The starting design was an 83-residue minibinder, built on three helices and modelled against a regulatory protein from Streptococcus suis. All structures here were calculated, and every effect on binding comes from computation rather than from experiment.

Target sequence, possibly a single domain of the protein: MNHLIVREHNSLFKIMFQDIFYISTDQENPRILNIITSDHVYRKYGSLKDIEIEAFLTFTRCHRKFLVNLEKVLSIDKQNRKLIFKNKNIRSIECSRRNFKKVEQIWDSI

Starting binder: GEEEKREAEKMERKAKALAIKLAYLAKEVGADEGERKTAVEQKAFKAVSKGDLGPAEKLALFEKAYAELLKIMEVLLKLKAAQ

Predicted starting complex, target first:
């Protein structure tokens, strides 16, 4: 599988994994996922765990709240453990201490 | 040809990235197995945090991801043979 289906109102959207920068849990409702693309933030019910399993080739867990597409990451700020994206309009995200070595090693191999 | 060399390099990077992911997952599977054996010996059990992958889920994911790595390696071998 190479995409997510998201429903907004009466429309269905097919969102290719390769177009997603990262997926986060929503701060107010942890059963909602925010799906960040270059031009829109989609929202759907789901869990990061399920997407982590389904899309293991594309996404890496970098934080309890984040799955990241490391192919979209331009640079890693080691001092602040932040992942900076190739698109400057996409806010950087934090990588947890426990995931940082894994994330660096994977990113370095891409 | 040259296009096949570029594609082979791309597939090789994919394989390396996936292999690293599998190595970390294998470490987690091994650690879970050690904890399970210790828990049985001491008659103690450890709960899995909500939102984290449980031991069975990690093993199933490892098996699925390993199968994908083998597919990528097969493509890579075909691309290298065509050079």

The binder lay across a mostly helical surface. On its first helix, I20 and Y24 packed around the target's Q105, while K21 hydrogen-bonded to the target's T60 and the backbone of F56, L57 and F59. Binder L18, L61, A65 and E68 covered the hydrophobic patch of target I53, F56 and L57, and binder E57 formed a salt bridge with target K49. Each round mutated the baseline, the best design up to that point.

## Round 1

K14→L with A65→M gave a predicted gain. Position 14, on the first helix, made no steady target contact either way. On the third helix, M65 packed on the target's F56 as alanine had, and a longer, flexible side chain may cover that ring better. Binder K64 also gained a salt bridge to target E54. Neither mutation was tested alone, and both entered the baseline.

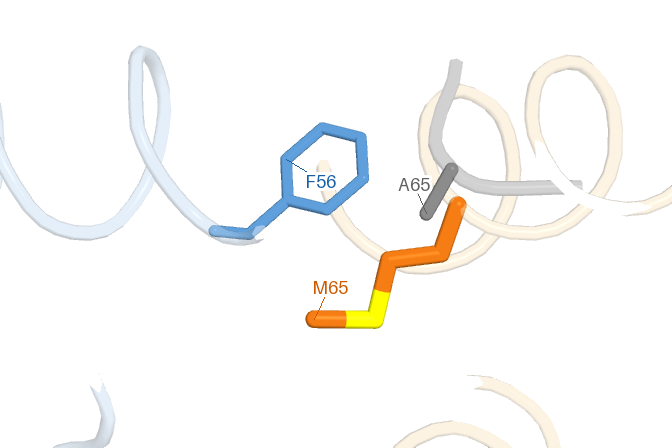
A65→M beside target F56, with the old side chain gray, the new one orange and the target blue. Only one of the repeated predictions is pictured each time, with dashes for its possible hydrogen bonds; the text follows the consensus of the predictions, so the two can differ.

## Round 2

K16→R, I20→Y and M65→Y scored below the baseline. R16 only grazed the target's S109, where lysine had packed, and Y20 reached S109 but left I106. Y65 added hydrogen bonds to the target backbone at I53 and E54, while binder K64 lost its salt bridge. The new bonds may not have repaid the contacts given up.

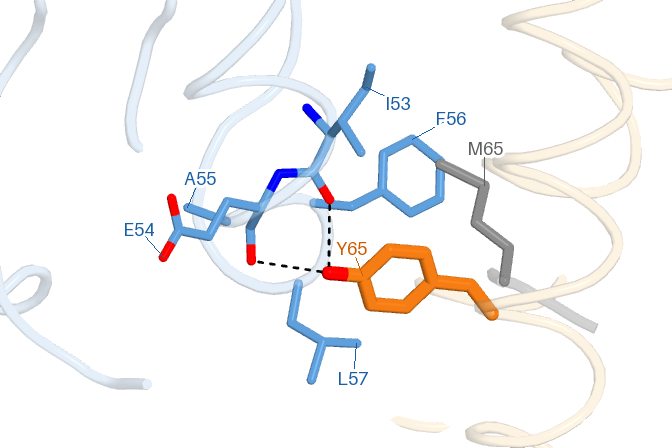
M65→Y near target I53, E54, F56 and L57.

## Round 3

Q42→E and S49→A were predicted to be harmless, and the baseline stayed. Both sat on the second helix, without steady target contact before or after. Binder D52 simply switched its salt bridge from target R98 to R61.

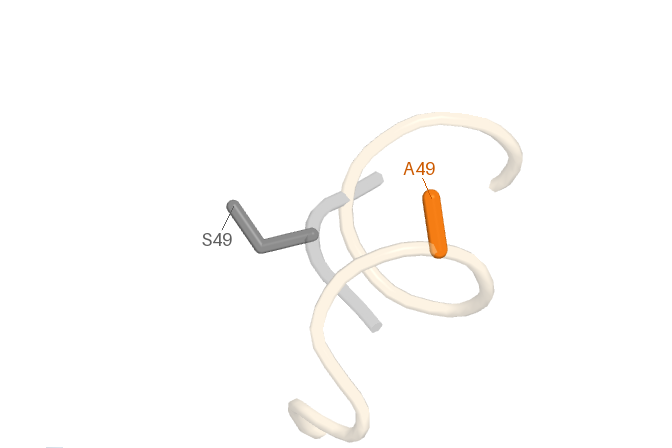
S49→A, with the old binder overlaid on the new pose and no target residue near enough to draw.

## Round 4

The calculation disfavored K21→M, L53→M and E57→R. M21 still packed on target I106 but lacked the amino group that had bonded to T60 and the backbone of F56 and F59. In a binder loop, M53 kept leucine's contacts. R57 found target D50, yet placed a positive charge beside K49, its former salt-bridge partner. Lost hydrogen bonds and charge repulsion were both plausible costs.

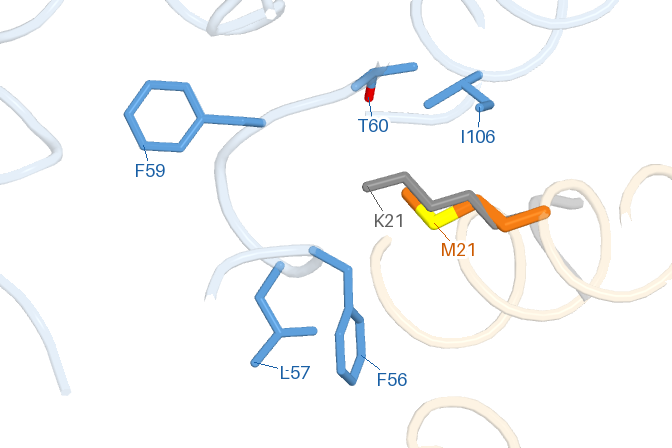
K21→M among target F56, F59, T60 and I106.

## Round 5

K21→Y together with E57→K brought a large predicted loss. The model could not place the binder with confidence, leaving no new contacts to read. The pair had removed both lysine's hydrogen-bonding amino group and the acid that complemented target K49.

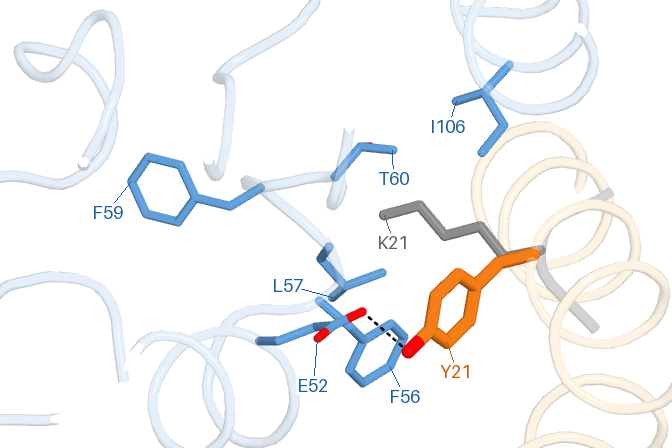
K21→Y near target F56, F59, T60 and I106.

## Round 6

With K21→W and Y24→W, the binder was less likely to bind, by the model. W24 preserved tyrosine's packing on target K101, K102 and Q105, and the hydrogen bond to Q105. W21 packed on target F56, T60 and I106 but made none of lysine's hydrogen bonds, and binder I20 slipped off I106. Position 21 was the likelier cause, since backbone carbonyls suit a well-placed donor better than added bulk.

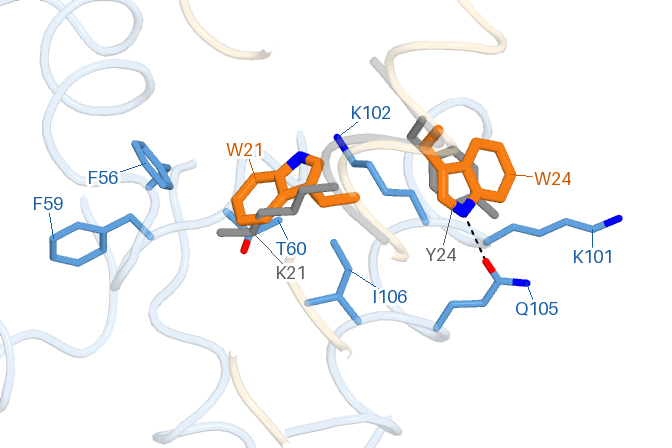
K21→W and Y24→W by target F56, T60, K102, Q105 and I106.

## Round 7

R13→E, G51→L and L61→I scored far below the baseline, and no reliable pose emerged. R13 had packed on target I110, the backbone of G51 had bonded to target R61, and L61 had rested on target I53 and F56. Glycine permits loop shapes that leucine resists, and isoleucine branches closer to the backbone than leucine, so several changes could have spoiled the fit.

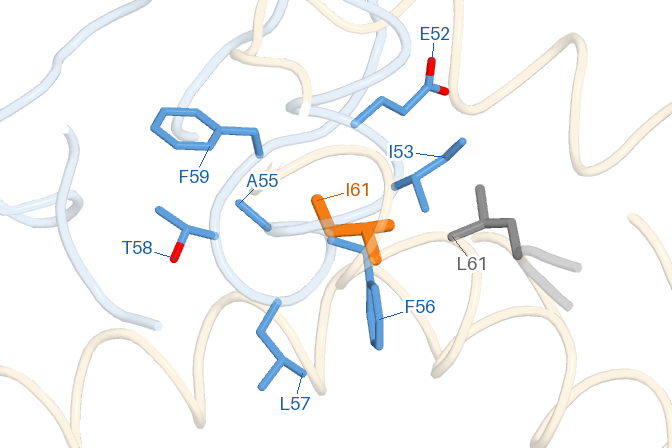
L61→I near target I53, F56 and L57, with the variant overlaid on the earlier pose.

## Round 8

A17→I, I20→L and K50→T made no appreciable predicted difference and were not kept. L20 held isoleucine's contacts with target Q105 and I106, suggesting that either aliphatic shape fitted. I17 packed on target I110, which alanine had only brushed, and loop residue T50 met target R64, without net benefit.

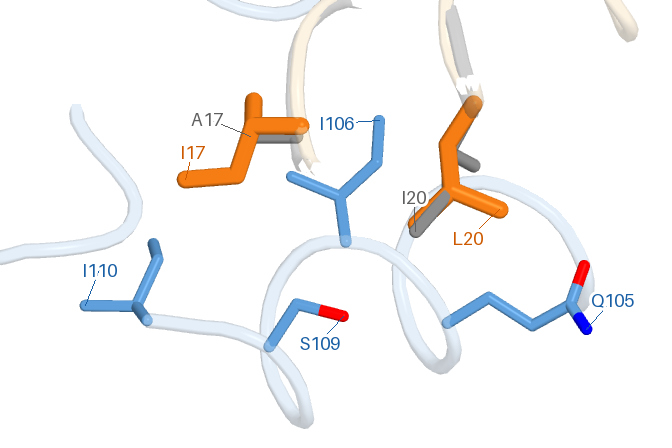
I20→L and A17→I against target Q105, I106, S109 and I110.

## Round 9

I20→M, L61→Q and E68→K were predicted to be very harmful. The binder's placement became uncertain, so the old contacts were the only guide. I20 had packed on target Q105 and I106, while L61 and E68 had flanked target F56. A polar amide at 61 may have suited that hydrophobic patch poorly, though the other mutations could share the blame.

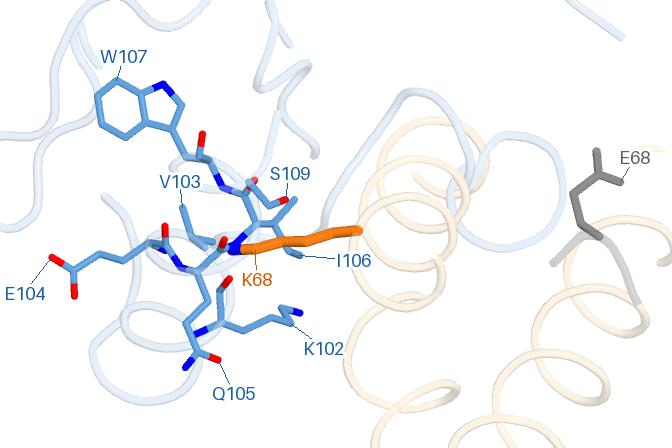
E68→K in the variant overlaid on the earlier pose, with target K102, Q105 and I106 drawn.

## Round 10

K16→Q and K50→Q scored level with the baseline, which was retained. Q16 packed on target S109 as lysine had, and Q50 gave up only a glancing contact with target P30. Neither positive charge appeared essential.

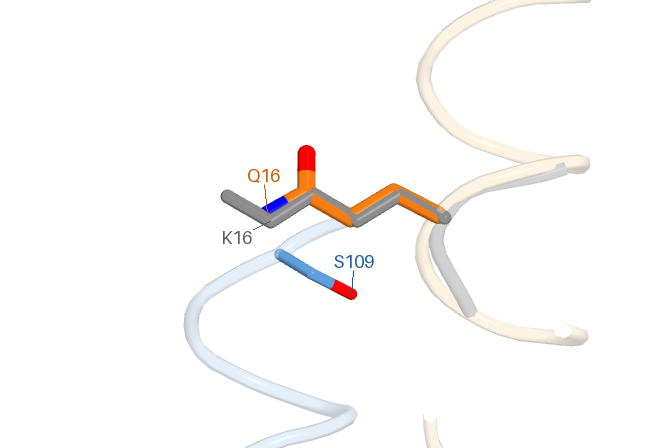
K16→Q beside target S109.

## Round 11

The calculation favored A19→I, K43→A and F45→E, and all three joined the baseline. None of these positions, on the first and second helices, touched the target steadily before or after. Instead the pose shifted: binder K21, L22 and L25 came to pack on target F56, while L18 left it. K21 lost its bond to target T60 but kept those to the backbone. The mutations may have acted through the binder's own helix packing, but the contacts did not reveal how.

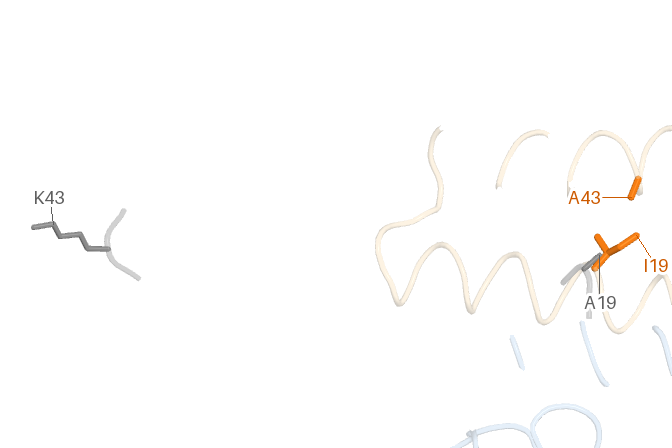
A19→I and K43→A, with no target residue near enough to draw.

## Round 12

A large predicted loss followed R13→Q, Y24→L and M73→H, with no dependable pose. R13 had been only marginally in contact. Y24, however, had packed on target K102 and bonded to Q105, and M73, on the third helix, had covered target F56 and L57. Leucine cannot make that hydrogen bond, and histidine is more polar than methionine, so either might have mattered.

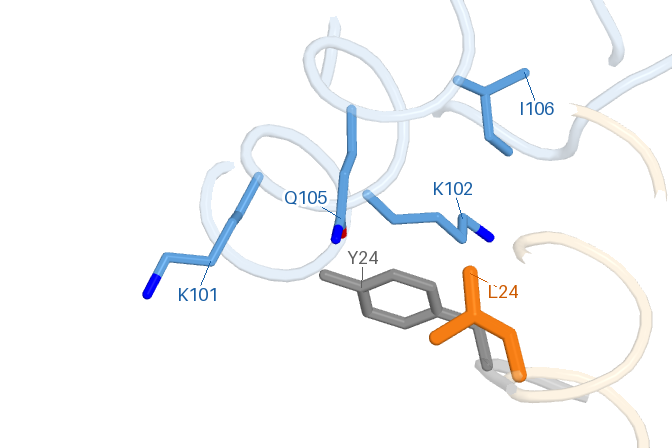
Y24→L near target K101, K102, Q105 and I106.

## Round 13

A17→N, I20→S and Y24→L left the binder much less likely to bind, by the model. N17 gained hydrogen bonds to target S109 and the backbone of I106. But the small S20 and the nonpolar L24 both lost target Q105, and binder L18 and L70 came off target L57. The new polar contacts apparently could not replace that packing.

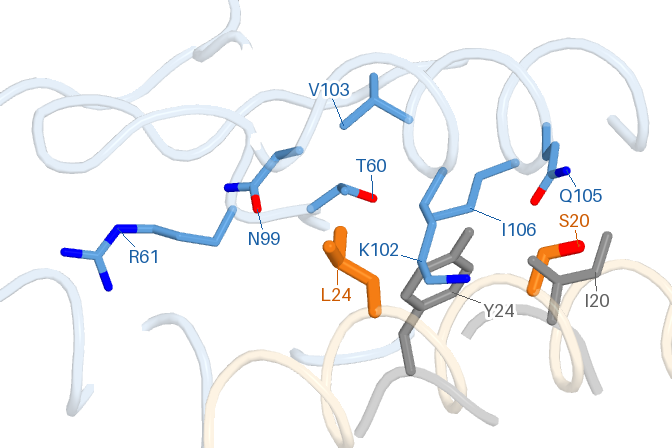
Y24→L and I20→S near target N99, K102, Q105 and I106.

## Round 14

K21→F, L25→S and A81→Q were strongly disfavored by the calculation, which settled on no trustworthy pose. Phenylalanine could not supply lysine's bonds to the target backbone, and serine removed the hydrophobic side chain that had packed on target F56. A81 had only skimmed target K49 and I53, making the first two mutations the likelier causes.

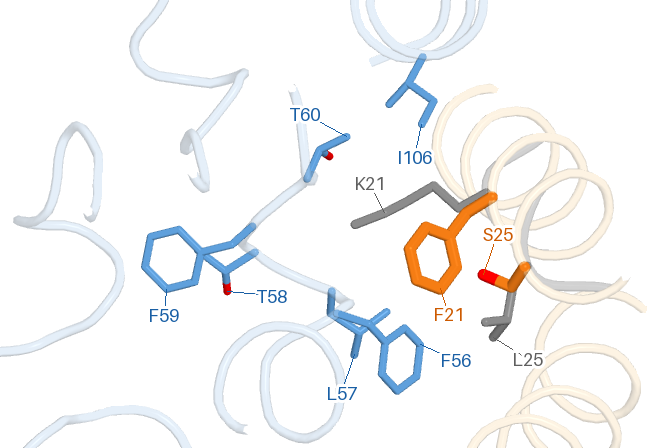
K21→F and L25→S around target F56, L57, F59 and I106.

## Round 15

K27→E, G34→A and A60→I were neutral in the prediction, so the baseline stood. None of these positions made steady target contact in either form, which probably explains why even a charge reversal was tolerated.

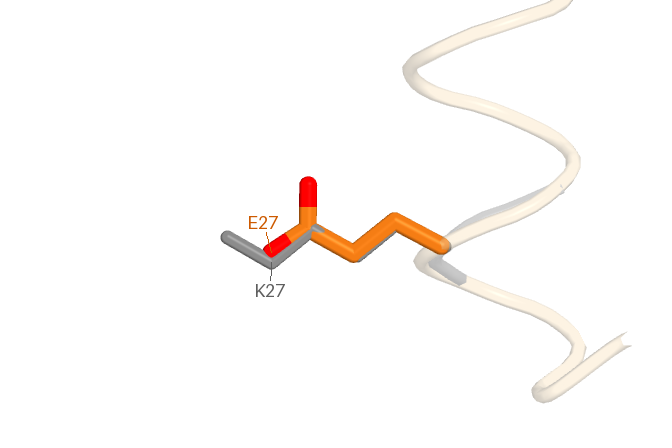
K27→E, with no target residue near enough to draw.

## Round 16

L22→I, L25→W and K80→Y produced a predicted loss. Both leucines had packed on target F56, whereas I22 lost steady contact and W25 lay against target E52. On the third helix, Y80 kept lysine's packing but exchanged the salt bridge to E52 for a hydrogen bond. Binder K21 also lost its bond to the backbone of target F59, gaining one at L57. Poorer coverage of F56 and the missing charge pair were plausible causes.

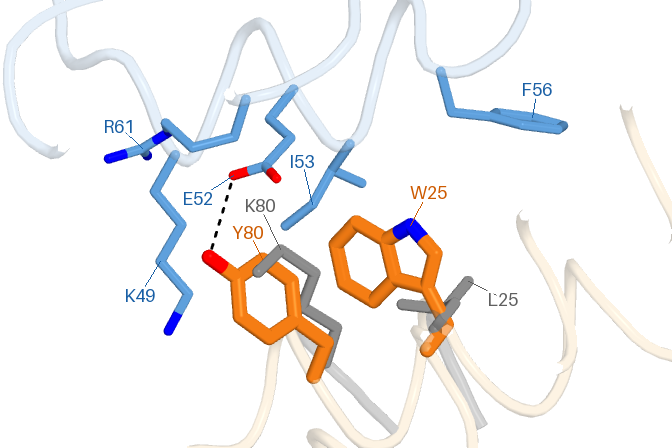
K80→Y and L25→W near target K49, E52, I53 and F56.

## The best design and its lessons

The design from round 11 was best overall, carrying K14→L, A19→I, K43→A, F45→E and A65→M. It scored above the start, with a confidently predicted interface.

Final binder: GEEEKREAEKMERLAKALIIKLAYLAKEVGADEGERKTAVEQAAEKAVSKGDLGPAEKLALFEKMYAELLKIMEVLLKLKAAQ

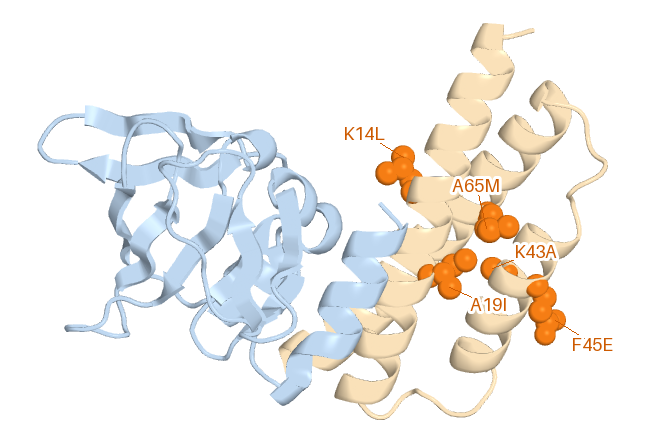
The final complex, with the target pale blue, the binder pale orange and side chains that differ from the start as orange spheres.

Because mutations always came in groups, preferences at single positions remain inferences. The predictions favor aliphatic side chains over the target's I53, F56 and L57, supplied in the final pose by binder L18, L22, L25, L70, M73 and L77. They favor lysine at binder position 21, donating hydrogen bonds to the target backbone at F56 and F59; every variant that replaced it scored lower.

Against target K102, Q105 and I106, the predictions favor isoleucine or leucine at binder position 20 and an aromatic hydrogen-bond donor, such as tyrosine, at 24. At the rim they favor complementary charge, as with binder K80 and target E52. They argue against polar residues on the hydrophobic patch, a positive charge aimed at target K49, and giving up established packing for new hydrogen bonds.